# Substitutions in an antibody Fv modelled against a Spo0E family phosphatase

The target, a Spo0E family sporulation regulatory protein-aspartic acid phosphatase from Anaerobacillus (possibly a single domain), had the sequence: MHRDLKNKKMLEEIETARKKMIQLAYENPLNSKEVVDASTKLDKLLNVYNNIDISKKAKTLVHS

The starting Fv was: VH: QITLKESGPTLVKPTQTLTLTCTFSGFSLSARLVAVSWIRQPPGKALEWLASIYGEDLVFNNPSLKSRLTVTKDTSKNQVVLTMTNMDPVDTATYYCARLLLLPTLLLVMDVWGQGTLVTVSS VL: DIQMTQSPSSLSTSVGDRVTITCRASQGIINNLAWYQQKPGKAPKLLIYAASTLQSGVASRFSGSGSGTDFTFTISSLQPEDVATYFCQQFYNIRTTFGQGTKLEIK

Backbone model:
């Protein structure tokens, strides 16, 4: 329960960051500071989430 | 294999509302950095971007057409729906849907297109 | 909006010839430019993105170059199957626009 809420909250943060980056890219060039900063924030969130996903896949292989 | 296919009426009358459906497979709009775009091409003329939907509900429209366009996704299906109001003969075109990717290098590409559907607007 | 102006509008040349098509943006777009091939009655096919990066599965006779406002698309040796309309697309931001196209024919 508590871990499921953390994962749901992290996915919501990722989606919010993605939407922000795309909305900035409508107003600004893709190479602008605004878009690059938003993309960097998204990359950090995705790296944290991917590390969790890799750990889950390693656990699954051991138990299968 | 990634595919997209446009479906809907091929003939509409002036003032009517056009509704087109893009059915896709081989990818998910829930995937990060993926969108579906609508593009049209009047006979013998340049392609024109109409709208893009990112994820479930983030939509950006071409400003020249913004009041006429609605784009939605059916969350239970791999379908994106374009609605365009107040059709006019100048809107006669082939309508395409395409997959839009935002690459890690902050590049946008339309890498896979549907075959297109010709919509004729005529009395 | 960024206007894309393509040149020439049409081109007729021989098998084996080198083909050059140009695209000019109304403002600098760095390298945010793609090239497409569209055969009659068919969907556009992506050939090149980022001005010069060849899409997977695309023949090496196709190439692109340029940055800023001036871009060039080249077919090093024209083949019969290359008869098509070619057009550029800018993606400097989400509000993308397309060139009007160049119709390529064989004499």
């Amino acid at each position: 329960m508590h871990r499921d809420l953390k994962n749901k909250k992290m996915l919501e943060e990722i989606e919010t960051a993605r939407k922000k980056m795309i909305q900035l890219a409508y107003e600004n060039p893709l190479n602008s500071k605004e878009v690059v900063d938003a993309s960097t924030k998204l990359d950090k969130l995705l790296n944290v989430y991917n590390n969790i996903d890799i750990s889950k896949k390693a656990k699954t292989l051991v138990h299968s | 294999q990634i595919t997209l296919k446009e479906s809907g009426p091929t003939l509409v009358k002036p003032t009517q509302t056009l509704t087109l459906t893009c059915t896709f497979s081989g990818f998910s709009l829930s995937a990060r950095l993926v969108a579906v775009s609508w593009i049209r091409q009047p006979p013998g003329k340049a392609l024109e971007w109409l709208a893009s939907i990112y994820g479930e509900d983030l939509v950006f429209n071409n400003p020249s057409l913004k009041s006429r366009l609605t784009v939605t996704k059916d969350t239970s299906k791999n379908q994106v729906v374009l609605t365009m109001t107040n059709m006019d003969p100048v809107d006669t075109a082939t309508y395409y849907c395409a997959r839009l990717l935002l690459l890690p290098t902050l590049l946008l590409v339309m890498d896979v297109w549907g075959q297109g559907t010709l919509v004729t607007v005529s009395s | 909006d960024i206007q894309m102006t393509q040149s020439p509008s049409s081109l007729s040349t021989s098998v084996g010839d080198r083909v050059t098509i140009t695209c000019r943006a109304s403002q600098g777009i760095i390298n945010n430019l793609a090239w497409y091939q569209q055969k009659p009655g068919k969907a556009p096919k992506l050939l090149i993105y980022a001005a010069s990066t060849l899409q997977s599965g695309v023949a090496s006779r196709f190439s692109g170059s340029g940055s800023g406002t001036d871009f060039t698309f080249t077919i090093s040796s024209l083949q019969p199957e290359d008869v098509a309309t070619y057009f550029c697309q800018q993606f400097y931001n989400i509000r993308t626009t397309f060139g009007q196209g160049t119709k390529l024919e064989i004499k």

Residues were numbered sequentially along each chain, not by an antibody convention. Binder residues carry the prefix VH or VL, and all others belong to the target.

The site comprised two helical stretches and the intervening loop, N28 to N31. CDR-H2 faced K19, I22, Q23 and Y26 on the first helix, while CDR-L3 followed the end of that helix into the loop. Leucines of CDR-H3 reached M21, L30 and, on the second helix, V36 and S39. All structures and changes in binding were computed, and none was measured.

1. VH L106I altered a CDR-H3 leucine that lay against V36 and S39. Predicted affinity decreased relative to the starting design, which remained the reference. The variant could not be placed reliably, but branching nearer the backbone may have suited this helical surface poorly.

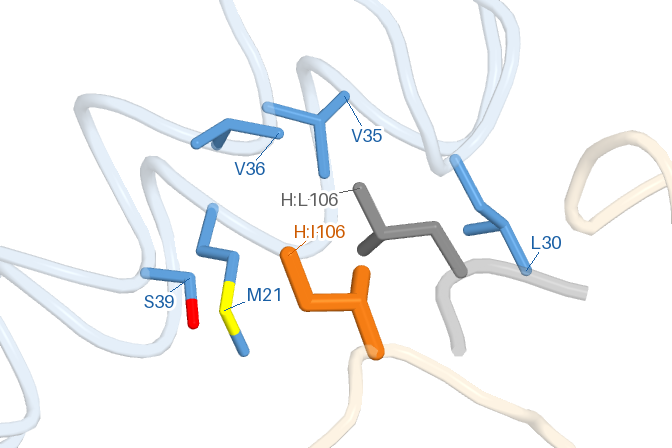
VH L106I is shown near V35, V36 and S39, with the old side chain gray, the new one orange and target residues blue. Here and below, any dashes link polar atoms that lie close in one sampled model; the text goes by what most predictions agree on, which may be fewer bonds.

2. VL R95F replaced a CDR-L3 arginine that rested on Y26 and hydrogen-bonded to its backbone. The variant was inferior by the score. No dependable binding geometry emerged; a rigid ring was perhaps harder to accommodate than a flexible chain.

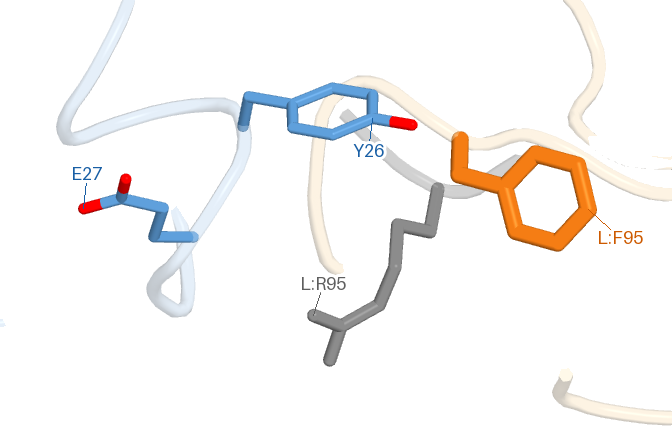
VL R95F is shown beside Y26 and E27.

3. VH L58V shortened a CDR-H2 leucine that touched K19 and I22. Predicted binding was about the same, and the reference was kept. Valine retained only K19, suggesting that the contact with I22, which other binder residues also covered, was dispensable.

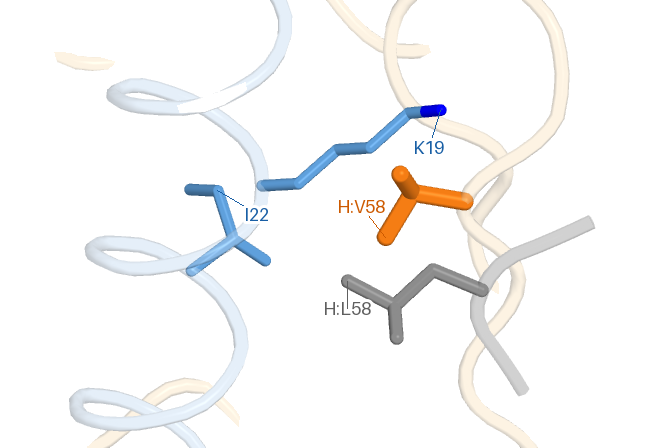
VH L58V is shown with K19 and I22.

4. VL R95M exchanged the arginine on Y26 for an uncharged, flexible residue. Predicted affinity was essentially unchanged, and the substitution was not adopted. Methionine still lay against Y26 but made no hydrogen bond, implying that neither that bond nor the charge was essential.

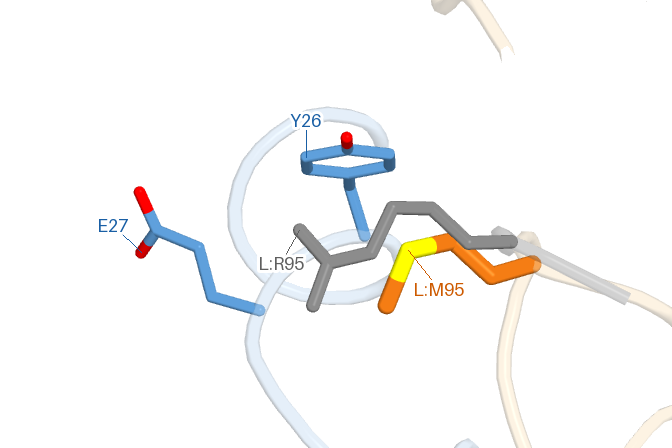
VL R95M is shown beside Y26 and E27.

5. VH L106F put an aromatic ring in place of the leucine on V36 and S39. Predicted binding was weaker. The complex was uncertain, but together with the isoleucine result this suggested that hydrophobicity was insufficient here without leucine's shape.

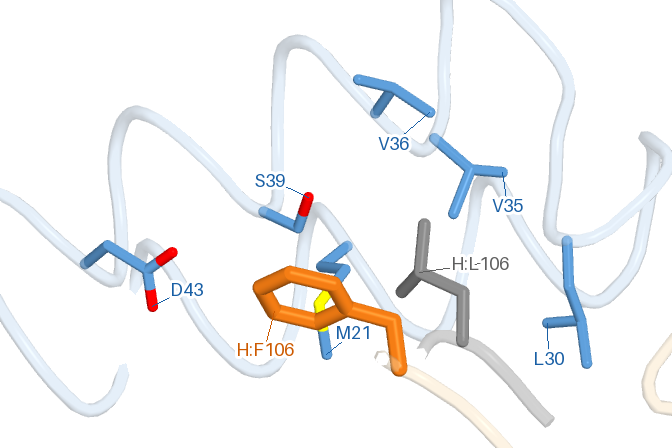
VH L106F is shown near V35, V36, S39 and D43.

6. VH L108D, VL Y92R and VL N93G were combined. The leucine had contacted L30, the tyrosine had rested on P29 with a main-chain hydrogen bond to L30, and the asparagine had skimmed the helix end and loop. Predicted affinity decreased sharply. No reliable structure resulted. A carboxylate beside nonpolar L30 or added flexibility from glycine could have contributed, but the effects were not separable.

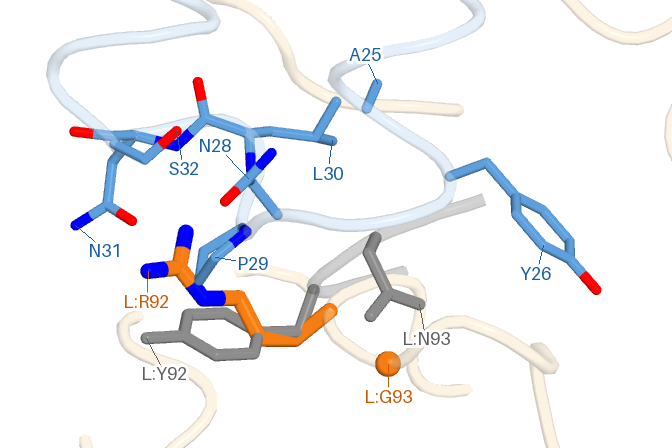
VL Y92R and VL N93G are overlaid on the reference pose near Y26, P29 and L30.

7. VL F91M changed a CDR-L3 phenylalanine that only grazed L30. By the score, this variant was inferior. Its placement was uncertain, and so slight an original contact did not explain the result; the ring may have supported the binder's own loops.

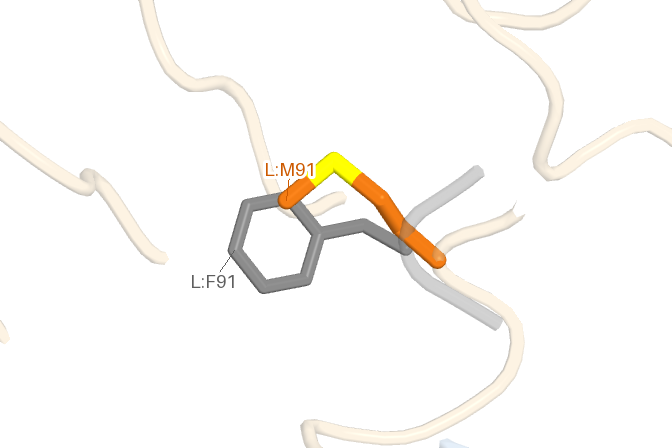
VL F91M is shown with no target residue near enough to draw.

8. VH L102V trimmed the CDR-H3 leucine that met M21. The substitution weakened predicted binding. Valine may have been too short to reach the methionine, although there was no trustworthy model in which to check this.

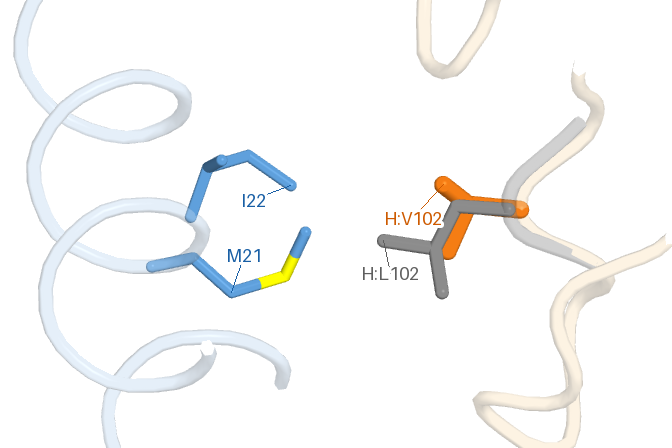
VH L102V is shown with M21 and I22.

9. VL Y92R, this time alone, replaced the tyrosine that covered P29 and bonded to the L30 backbone. Predicted affinity increased, and the variant became the reference. Arginine preserved both interactions, so the contacts did not explain the gain. The result did point to its two companions, or the combination, as the difficulty in variant 6.

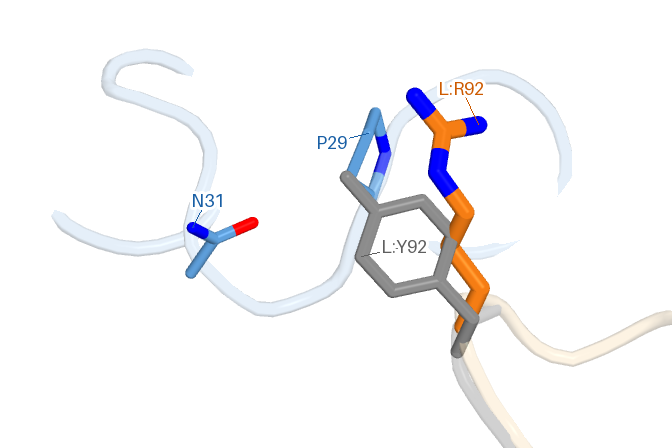
VL Y92R is shown beside P29 and N31.

10. VH Y54T removed a CDR-H2 ring that lay on I22. The modelled interface deteriorated. The binder shifted, bringing threonine onto Y26, VH E56 onto I22 and VH R32 against the similarly charged R18. The salt bridge from VH D57 to K19 was lost, as were the contacts of VH L33 with M21 and VH F60 with I22. A large ring therefore seemed to help hold the binder in position.

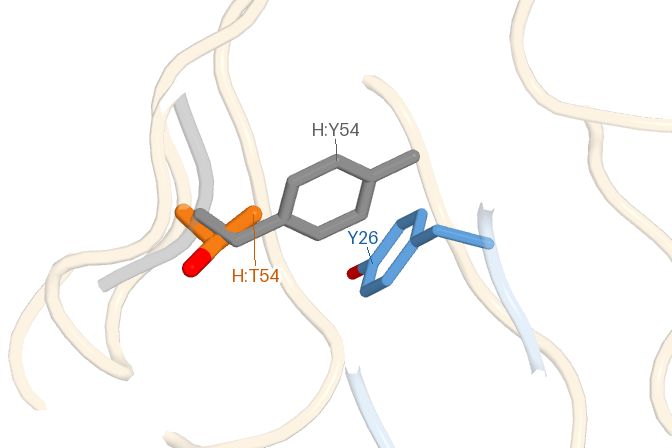
VH Y54T is shown near Y26, with the earlier binder overlaid on the new pose.

11. VH G55Q, VL N93H and VL I94L were introduced together. The glycine had lightly touched R18, and the asparagine A25 through L30, whereas the isoleucine had sat against I22, A25 and Y26 with a backbone hydrogen bond to A25. Predicted binding was weaker. Leucine kept those interactions, and the other two positions stayed peripheral, so the contacts offered no clear cause.

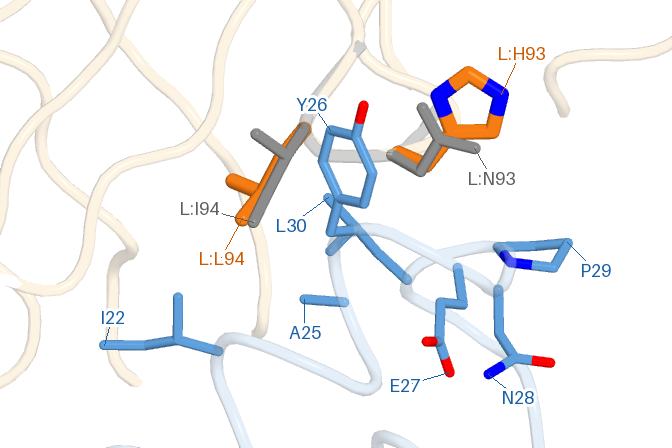
VL I94L and VL N93H are shown with I22, A25, Y26 and P29.

12. VH L108F enlarged the CDR-H3 leucine on L30. The result was inferior by the score. Phenylalanine reached A25 as well as L30, and VH L58 gained Q23, but VH L33 lost M21. The extra bulk may have disturbed packing that mattered more than the added contacts.

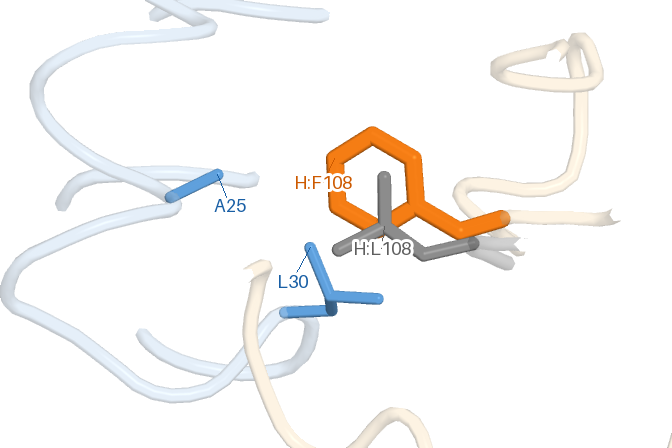
VH L108F is shown with A25 and L30.

13. VH Y54W, VL F91Y and VL R92T changed, respectively, the tyrosine on I22, the phenylalanine bordering L30 and the arginine on P29. Predicted affinity decreased. Each position kept its contacts, although VH N61 lost a backbone hydrogen bond to Y26. This variant alone could not assign the decrease to any one substitution.

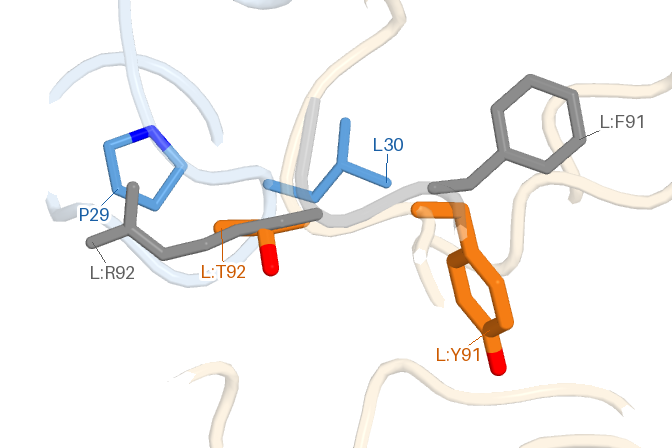
VL R92T and VL F91Y are shown beside P29 and L30.

14. VH Y54W by itself enlarged the ring on I22. Predicted binding was stronger, and the substitution joined VL Y92R in the reference. Tryptophan stayed on I22, plausibly covering it more fully. The VH N61 bond was again lost, so the preceding decrease probably arose from one or both VL substitutions.

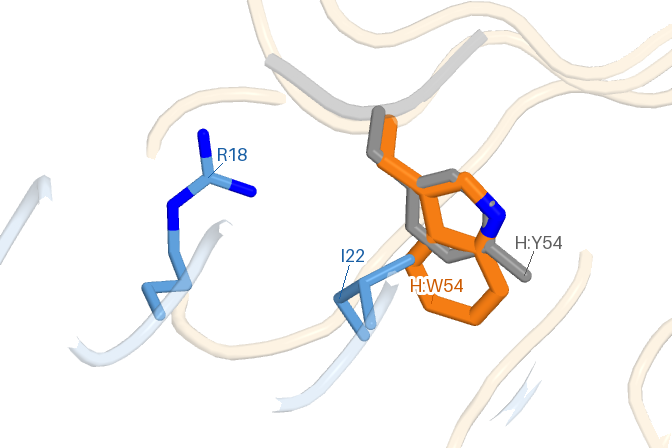
VH Y54W is shown with R18 and I22.

15. VH R32G, VL I30S and VL R95G cut back side chains that had contacted L46, N31 and Y26, respectively. The modelled interface improved, and all three entered the reference. The new residues made only marginal contact, but VL N93 now lay against Y26 and hydrogen-bonded to its backbone, as VL R95 had done. This rearrangement, or removal of a positive charge near R18, may have helped, although no substitution was tested alone.

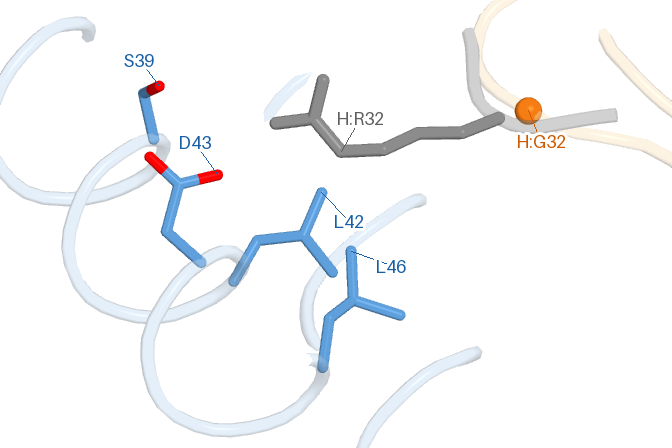
VH R32G is shown with S39, L42, D43 and L46.

16. VH F60Y added a hydroxyl to the CDR-H2 ring spanning I22, Q23 and Y26. Predicted affinity hardly changed, and the reference stood. Tyrosine retained only Y26, which suggested that this aromatic pairing might be the position's main contribution.

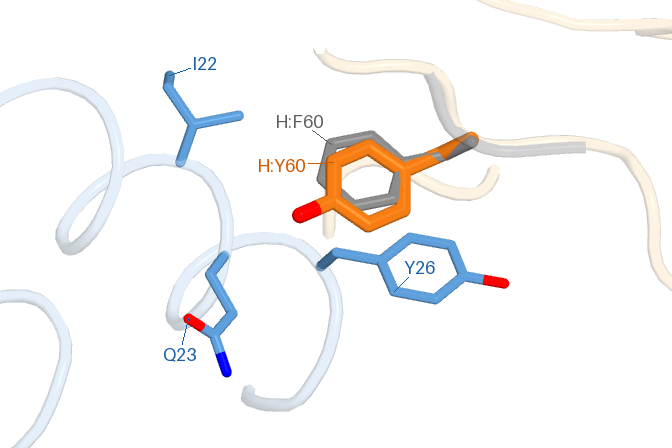
VH F60Y is shown with I22, Q23 and Y26.

17. VH L102E placed a charge where leucine had met M21. The modelled interface deteriorated markedly. Glutamate merely brushed M21 and V62, and VH L33 lost its contact with L42. Together with the valine result, this suggested that M21 required a partner that was both nonpolar and sufficiently long.

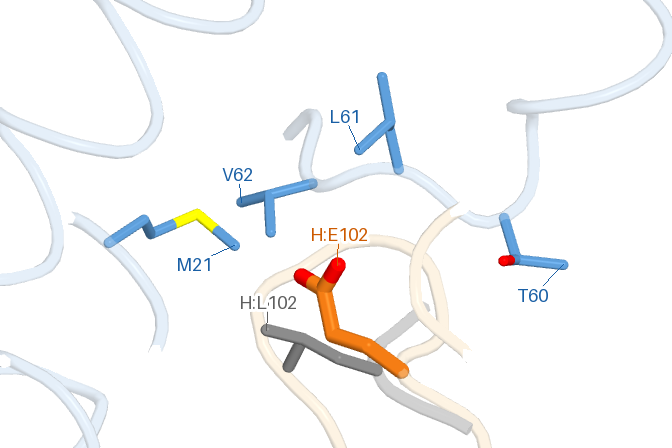
VH L102E is shown near M21 and V62, with the earlier binder overlaid on the new pose.

18. VH G32D, VL S30F and VL I94D replaced two small residues bordering R18 and N31, respectively, and the isoleucine seated on I22, A25 and Y26. Predicted binding was far weaker. The variant could not be positioned with confidence. Burying aspartate in the isoleucine's largely nonpolar site was a plausible cause, but the other substitutions could not be excluded.

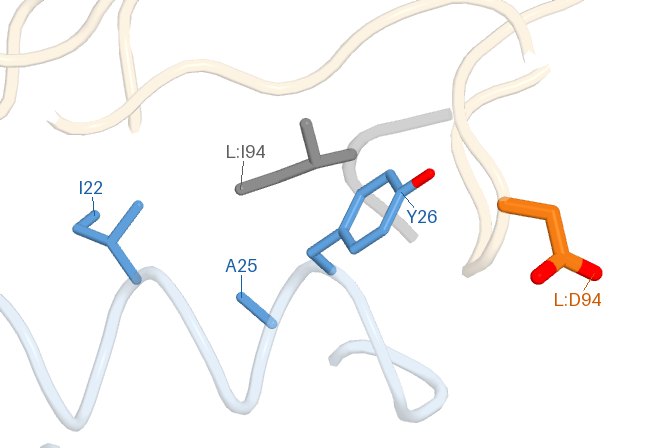
VL I94D is overlaid on the reference pose beside I22, A25 and Y26.

The best design overall was variant 15, which carried VH R32G, VH Y54W, VL I30S, VL Y92R and VL R95G. It was far superior to the start by the score, and its interface was predicted with moderate confidence.

Its sequence was: VH: QITLKESGPTLVKPTQTLTLTCTFSGFSLSAGLVAVSWIRQPPGKALEWLASIWGEDLVFNNPSLKSRLTVTKDTSKNQVVLTMTNMDPVDTATYYCARLLLLPTLLLVMDVWGQGTLVTVSS VL: DIQMTQSPSSLSTSVGDRVTITCRASQGISNNLAWYQQKPGKAPKLLIYAASTLQSGVASRFSGSGSGTDFTFTISSLQPEDVATYFCQQFRNIGTTFGQGTKLEIK

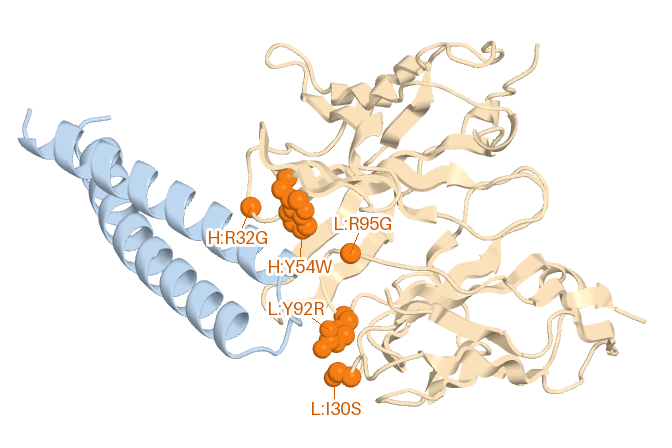
The final complex is shown with the target pale blue, the binder pale orange and side chains differing from the start as orange spheres.

The predictions favored a closely fitted nonpolar centre, with VH L102 on M21, VH L106 on V35, V36 and S39, and VH L108 on L30. Leucine was preferred to every replacement tried at those positions. Around I22 and Y26, the favored design used the large ring of VH W54, the aromatic VH F60 (where tyrosine was tolerated) and the aliphatic VL I94. VH L33 added nonpolar packing and VH D57 paired with K19, although neither was varied.

At the helix end and loop, the predictions favored VL R92 over tyrosine against P29, with CDR-L3 hydrogen-bonding to the backbone of A25, Y26 and L30, and with VL F91 retained. The small residues VH G32, VL S30 and VL G95 were favored as a group. On this computed evidence, the changes to avoid were acidic side chains against the nonpolar patch, a small residue in place of the VH W54 ring, and any shortening, rebranching or enlargement of the contacting CDR-H3 leucines.